# Mutating a nanobody against a Facklamia PTS EIIB domain

The surface covered here is mainly the C-terminal helix of a PTS EIIB type-3 domain-containing protein from Facklamia, with the stretch before it and the nearby N-terminus. The binder is a nanobody, and both chains are numbered sequentially, without an antibody scheme.

Target: MSKKMILLACGTGMSTTMLVNKIKKIVQDQELNYDFHACSMDEANAIMDQEKVDVLLLGPQVAYMENSISKARAPQGINVGVINKDDYGLANGKNVLTYAETLL

Starting nanobody: QVQLQESGGGLVQAGGSLRLSCAASGRTFSNFVMGWFRQAPGTEREFVAAIRWSDDSTYYADSVKGRFTISIDKAKNTVYLQMNSLKPEDTAVYYCAAIDLLSDEPDNHYWGQGTQVTVSS

Backbone model:
């Protein structure tokens, strides 16, 4: 089984840190075969230029970039989605991971 | 071979309700995410709601949150979408989707044929 690569491009702050930690714990606890990385949009672009990425999630502050990124990354097979404001702000890791899984 | 069959679509007045069903067969679905997508003419297919089979975690598009509820009857391998407070903007073909979380294949999404929902003002 090849490992799925999921990136989250987001702003900084406590909600981002909590969300990321909750998702990583779910991935670990359920032994899911995912690489999950949170980063800045610049860092996400660098990763997507060099590595296979299956899903890119956009936090609300970078959501405006969805259409341009989807178009640019479609040739690589990268599926892009925007995390809704409520689940991002409340750090609902299960919900966000479920959304990412619809994009795999 | 996964097979998905939607039902429950139809014509309804604004403010009304419909319940969509998606009967899933051909596999064990314990490692799947099940979902609903919709497509109106001239638009791209858009995400509506998803539910993770294993733990019932749900996710909703902002446009439907609070009005729609996704659920699973695991004994019947059936996914439901309860749609309340329907608006004309909800008019679309609704597709059931099943996503195999353990697949190594590039195409790990399975789709039903769709059911039409039309909301009149």
């Amino acid at each position: 089984m090849s490992k799925k690569m999921i990136l989250l491009a987001c702003g900084t702050g406590m909600s981002t840190t909590m969300l990321v930690n909750k998702i990583k714990k779910i991935v670990q606890d359920q032994e899911l075969n995912y690489d999950f990385h949170a980063c800045s949009m610049d860092e996400a672009n660098a990763i997507m230029d060099q590595e296979k990425v299956d899903v890119l999630l956009l936090g609300p502050q970078v959501a405006y970039m969805e259409n341009s990124i989807s178009k640019a990354r479609a040739p690589q097979g990268i599926n892009v989605g925007v995390i809704n404001k409520d689940d991002y702000g409340l750090a609902n890791g299960k919900n966000v991971l479920t959304y990412a899984e619809t994009l795999l | 071979q996964v097979q998905l069959q939607e039902s429950g679509g139809g014509l309804v007045q604004a403010g009304g309700s419909l319940r969509l069903s998606c009967a899933a067969s051909g596999r064990t679905f314990s490692n799947f995410v099940m979902g609903w997508f919709r497509q109106a003419p001239g638009t791209e297919r858009e995400f509506v709601a998803a539910i993770r089979w294993s733990d019932d975690s749900t996710y909703y598009a902002d446009s439907v949150k609070g009005r729609f509820t996704i659920s699973i009857d695991k004994a019947k391998n059936t996914v439901y979408l309860q749609m309340n407070s329907l608006k004309p903007e909800d008019t679309a073909v609704y597709y059931c989707a099943a996503i195999d979380l353990l697949s190594d294949e590039p195409d790990n999404h399975y789709w039903g044929q769709g059911t039409q929902v039309t909301v009149s003002s």

Initially, the binder's Arg52 and Tyr59 grip the target around Glu101 and Asn84, respectively, while CDR3 reaches Met1 and Thr102. Every structure and binding verdict here is computed, not measured. Each mutant is built on the incumbent, the best design so far, and replaces it only by outperforming it.

## A50Y

The predicted affinity of A50Y comes out behind the starting design's. Ala50 only grazes the target's Thr98 and Thr102, and the mutant has no reliable docking. A phenol ring may be too large this close to the helix.

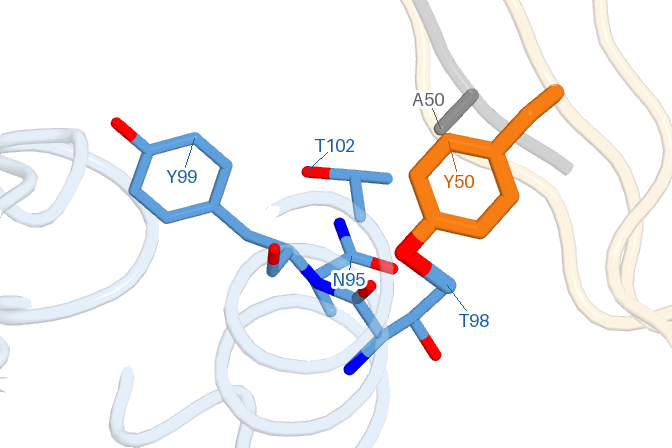
A50Y near target Thr98 and Thr102, with the old side chain gray, the new one orange and target residues blue. Throughout, dashed lines are the polar contacts of just the one model drawn; only those that persist from model to model count as bonds in the text.

## D104K

D104K is modeled next and appears to impair binding. Asp104 hydrogen-bonds to the target's Met1 backbone and Ser2, whereas the lysine mutant cannot be placed with confidence. The lysine-rich N-terminus plausibly disfavors another positive charge.

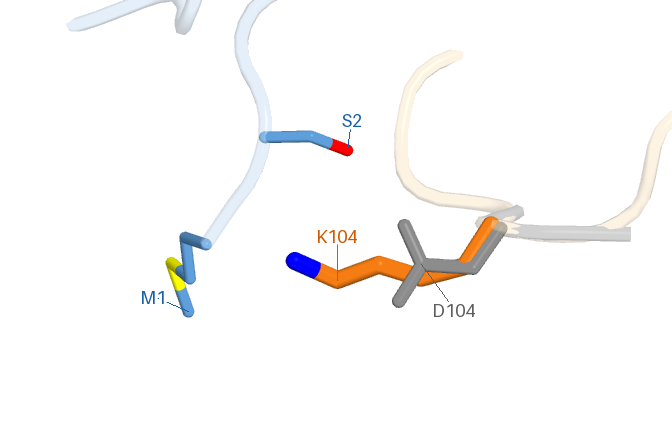
D104K beside target Met1 and Ser2.

## S57Y, Y59W and N108T

With S57Y, Y59W and N108T, the complex is expected to be less stable. Its geometry is uncertain. Originally, Ser57 rests on the target's Lys94, Asn108 brushes Leu104, and Tyr59 hydrogen-bonds to Asn84 while packing against Asp87, Asn95 and Tyr99. Tryptophan might spoil that fit, but the mutations cannot be separated here.

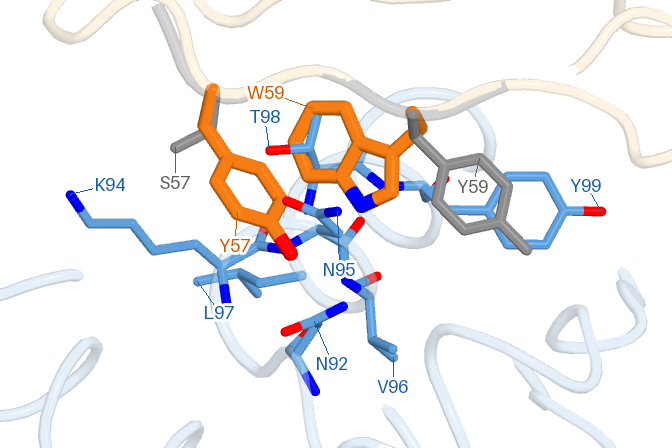
Y59W and S57Y near target Lys94, Asn95 and Tyr99, with the mutant overlaid on the earlier pose.

## V33P

V33P likely makes the nanobody a looser binder. Val33 packs against the target's Glu101, and no dependable pose emerges with proline, which could distort the CDR1 backbone.

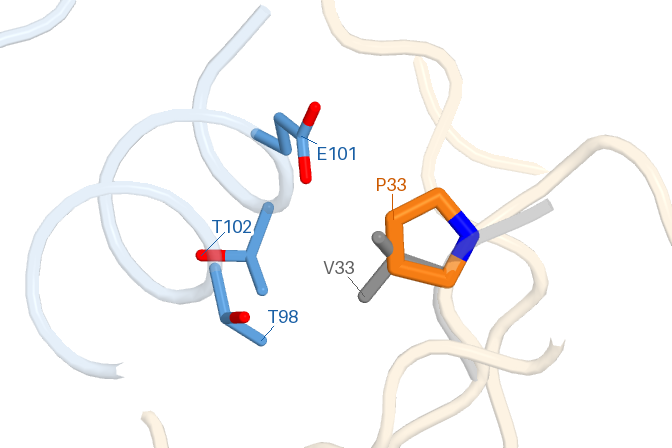
V33P near target Glu101 and Thr102, overlaid on the earlier pose.

## V33N

V33N is predicted to undermine the interaction. Again the placement is unresolved. Asparagine could in principle hydrogen-bond to the target's Glu101, but the site seems to prefer valine's nonpolar packing.

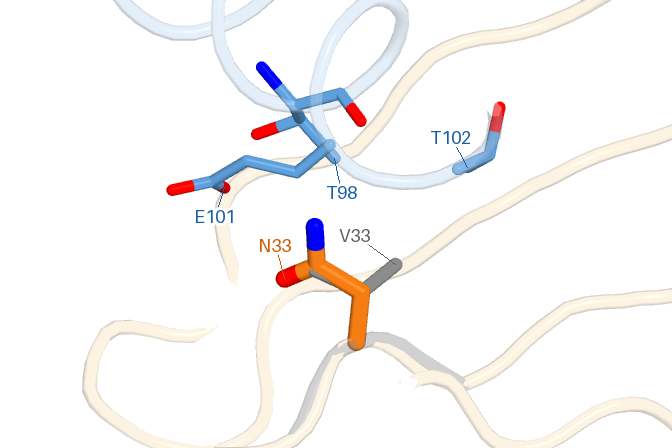
V33N near target Glu101 and Thr102, overlaid on the earlier pose.

## H109R

H109R comes out ahead in computed affinity and becomes the incumbent. His109 hydrogen-bonds to the backbone of the target's Thr102, and arginine keeps that bond while adding the Leu104 backbone. Helix ends expose carbonyl oxygens, which probably suit a long, positively charged donor.

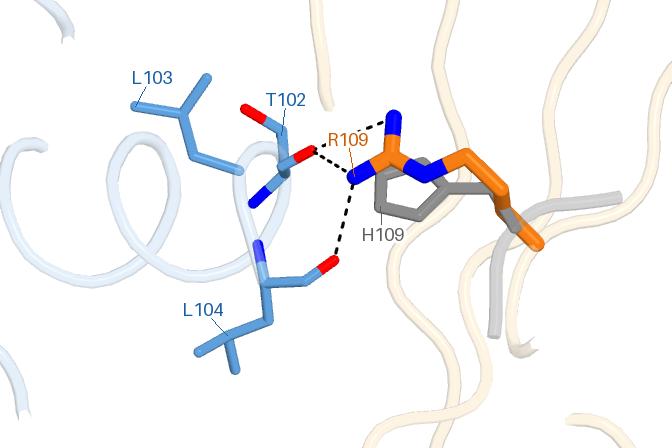
H109R beside target Thr102, Leu103 and Leu104.

## L101H

In the model, L101H appears to enhance binding, so it is carried forward. Leucine only packs against the target's Glu101, while histidine also hydrogen-bonds to it and to Tyr34. Other binder residues may share the credit: Tyr59 now packs on Thr98, Leu102 on Tyr34, and Asp104 forms a salt bridge with Lys4.

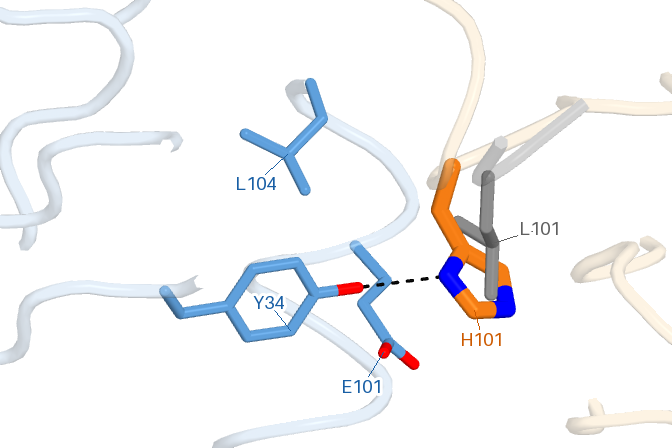
L101H beside target Tyr34 and Glu101.

## L102G

If the binder acquires L102G, the complex is predicted to be less stable. Leu102 lies against the target's Tyr34, and glycine makes no lasting contact. Losing that hydrophobic cover, and perhaps some loop rigidity, would explain the drop.

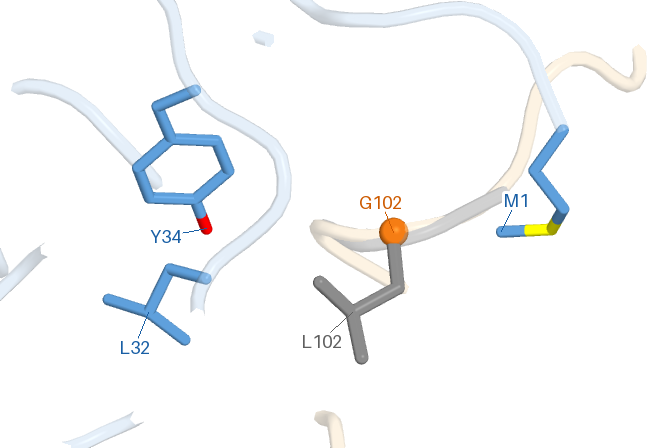
L102G near target Met1, Leu32 and Tyr34.

## T58H, H101L and E105R

Together, T58H, H101L and E105R are predicted to give a tighter binder, which becomes the incumbent. Position 58 gives up its backbone hydrogen bond to the target's Asn95, and the restored Leu101 loses histidine's hydrogen bonds. Leu102 also leaves Tyr34.

However, where Glu105 had no persistent partner, Arg105 forms a salt bridge with the target's Asp54, hydrogen-bonds to Asn79 and the Asp54 and Gly77 backbones, and packs on Leu104. Reversing the charge near an aspartate is the likeliest benefit, although no mutant isolates it.

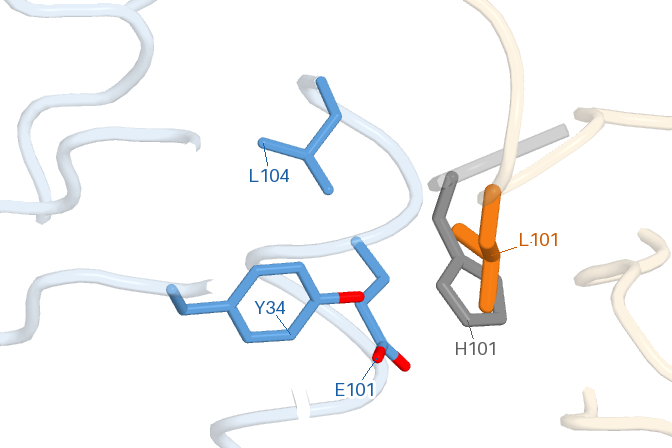
H101L beside target Tyr34, Glu101 and Leu104.

## R52A, S57Y and L101V

R52A, S57Y and L101V severely undermine the modeled interaction. The nanobody docks differently, with Tyr57 on the target's Asn67 and Val101 against Met65, Ser68 and Ile69. Alanine cannot reproduce Arg52's salt bridge to Glu101 or hydrogen bond to Gln30, so a lost anchor is a reasonable, unproven explanation.

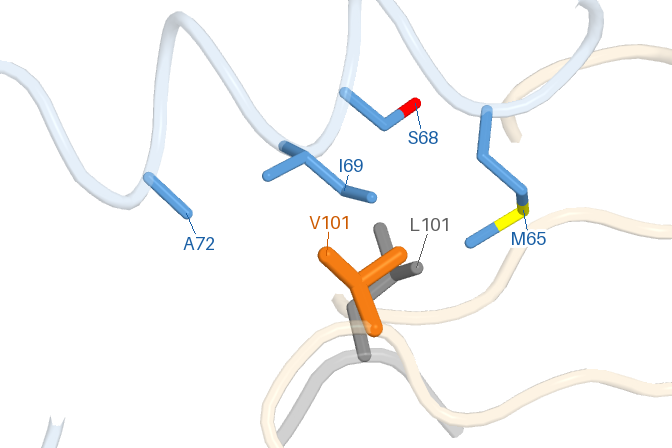
L101V near target Met65, Ser68 and Ile69, with the old binder overlaid on the new pose.

## L102G on the Arg105 background

In this setting, the predicted affinity of L102G falls far behind the incumbent's. Leucine and glycine both merely skim the target's Met1, but Ser103 loses its backbone bond to Lys4, and Arg105 its bonds to the Asp54 and Gly77 backbones. This suggests that Leu102 helps hold CDR3 in shape.

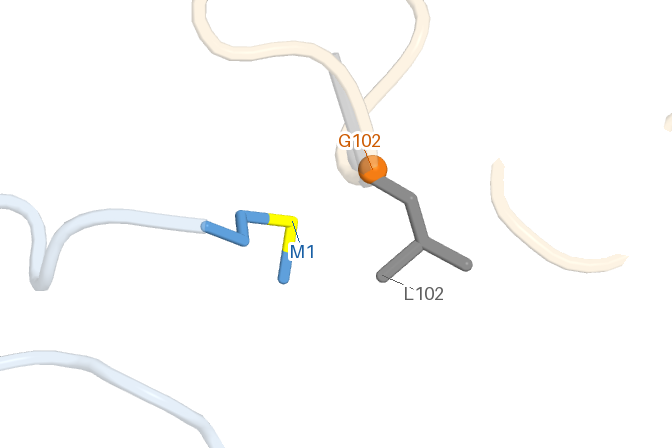
L102G near target Met1.

## H58N, L101N and L102F

The combination of H58N, L101N and L102F appears to impair modeled binding badly. Among the residues replaced, only Leu101 makes substantial contact, against the target's Glu101. With no trustworthy pose for the mutant, the contacts cannot identify a culprit.

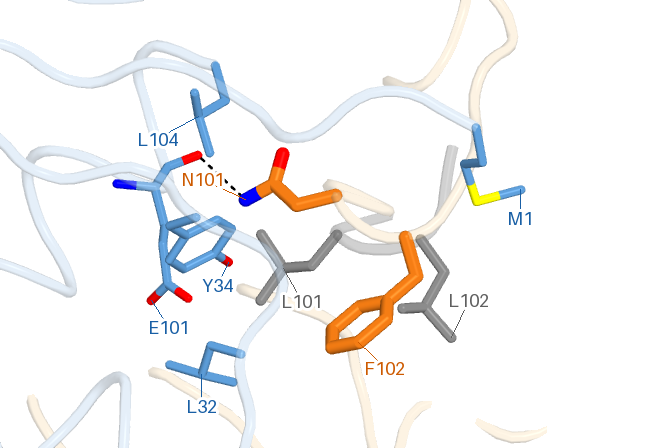
L101N and L102F near target Met1, Tyr34 and Glu101.

## S103T

With S103T, the complex is expected to be less stable. The backbone hydrogen bond from Ser103 to the target's Lys4 disappears, and Arg105 loses its Leu104 packing and its bonds to the Asp54 and Gly77 backbones. Threonine's branch may shift the loop, and Asp104's added contact with Ser2 apparently does not compensate.

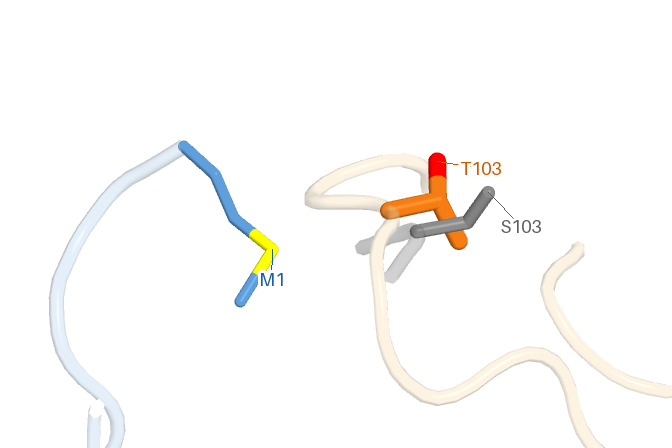
S103T near target Met1.

## V33T

V33T is predicted to make a much looser binder. Threonine trades valine's packing for a hydrogen bond to the target's Glu101, and the binder's Asp55 gains one to Gln30. Yet Asp104 loses its Lys4 salt bridge, and Arg105 its bonds to the Asp54 and Gly77 backbones. As with asparagine, polarity seems unwelcome here, even with valine's shape preserved.

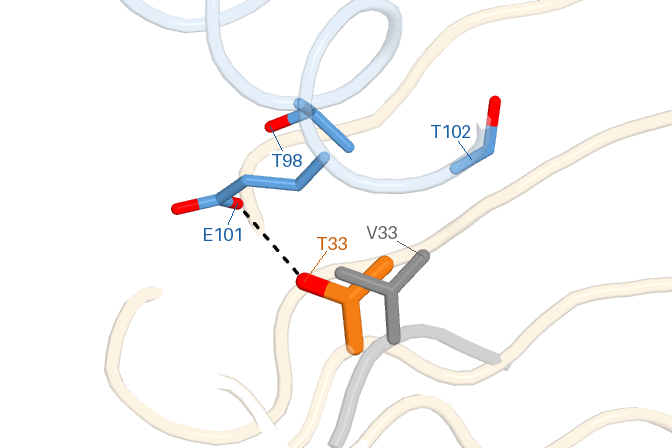
V33T beside target Thr98, Glu101 and Thr102.

## R52L, L101M and D104G

R52L, L101M and D104G greatly undermine the computed interaction, leaving no convincing docking. They remove the side chains that form salt bridges with the target's Glu101 and Lys4, and alter the packing beside Glu101. The lost charges probably matter, though individual effects are unknown.

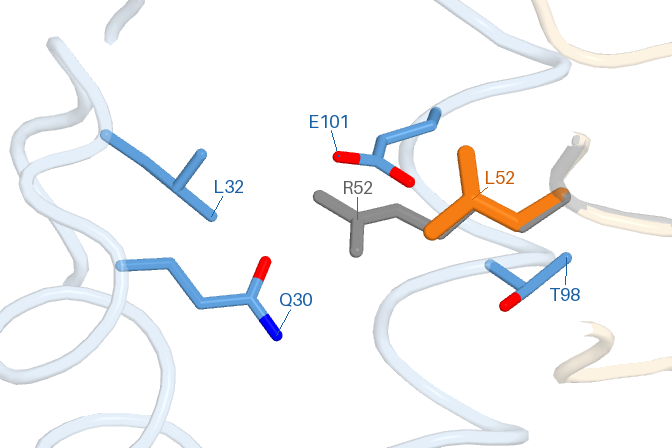
R52L near target Gln30 and Glu101, overlaid on the earlier pose.

## L102M, S103D and R105L

L102M, S103D and R105L together come out far behind in predicted affinity. Met102, like leucine, hardly reaches the target's Met1, and Asp103 lacks the backbone bond to Lys4. Leu105 keeps none of arginine's contacts around Asp54, Gly77 and Asn79, consistent with that site needing a charged donor.

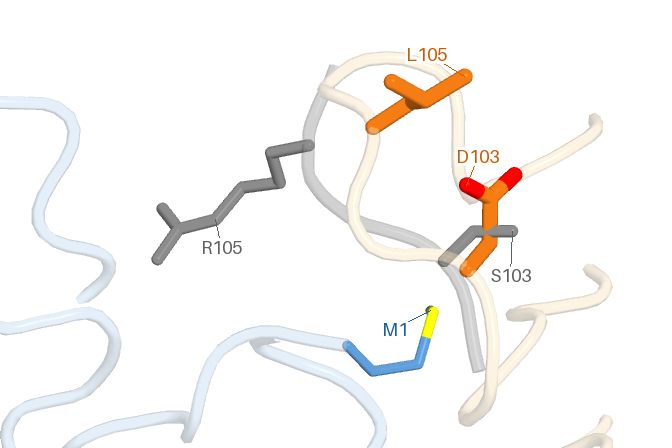
R105L and S103D near target Met1, with the old binder overlaid on the new pose.

## S57Y

Modeled alone, S57Y appears to enhance binding and is kept. Serine packs only on the target's Lys94, while the larger ring also reaches Ile26, plausibly burying more nonpolar surface. The binder's Val33 gains packing on Thr102, Arg52 on Thr98, and Asp55 hydrogen-bonds to Gln30, although Ser103 releases Lys4. The earlier setbacks involving S57Y therefore probably reflect its companion mutations or background.

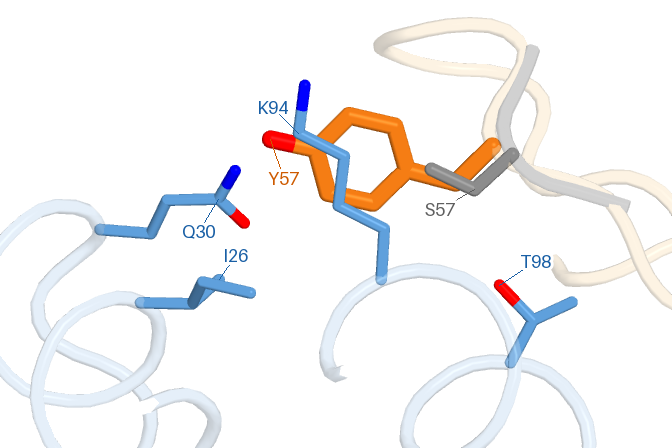
S57Y among target Ile26, Gln30, Lys94 and Thr98.

## The resulting design

The best design carries S57Y, T58H, E105R and H109R. It is predicted to bind far better than the start, with a confidently modeled interface.

Final nanobody: QVQLQESGGGLVQAGGSLRLSCAASGRTFSNFVMGWFRQAPGTEREFVAAIRWSDDYHYYADSVKGRFTISIDKAKNTVYLQMNSLKPEDTAVYYCAAIDLLSDRPDNRYWGQGTQVTVSS

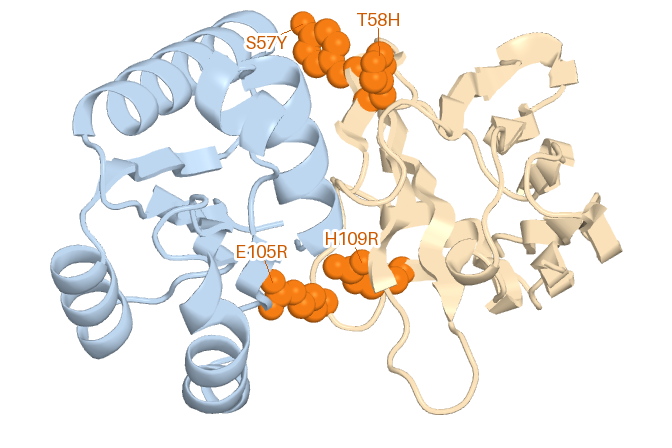
The final complex, with the target pale blue, the binder pale orange and the changed side chains as orange spheres.

## What this target wants

The predictions favor nonpolar packing along the C-terminal helix, surrounded by complementary charges. On the binder, that means valine at 33 and a small residue at 50, with tyrosines at 57, against Ile26 and Lys94, and at 59, against Asn84 and Tyr99. Phe47 and Ile99 also cover the helix, but are untested.

The favored charges are Arg52 for the target's Glu101, Asp104 for Lys4, Arg105 for the Asp54 and Gly77 region, and Arg109 for the backbone at the helix end. The evidence for positions 52, 59 and 105 comes from contacts and combined mutations. Binder position 101 accommodates leucine or histidine.

The models argue against proline or polar residues at 33, tyrosine at 50, glycine at 102, threonine at 103 and lysine at 104. They also suggest checking the whole of CDR3 after any mutation, since a new local hydrogen bond can come with costlier losses elsewhere.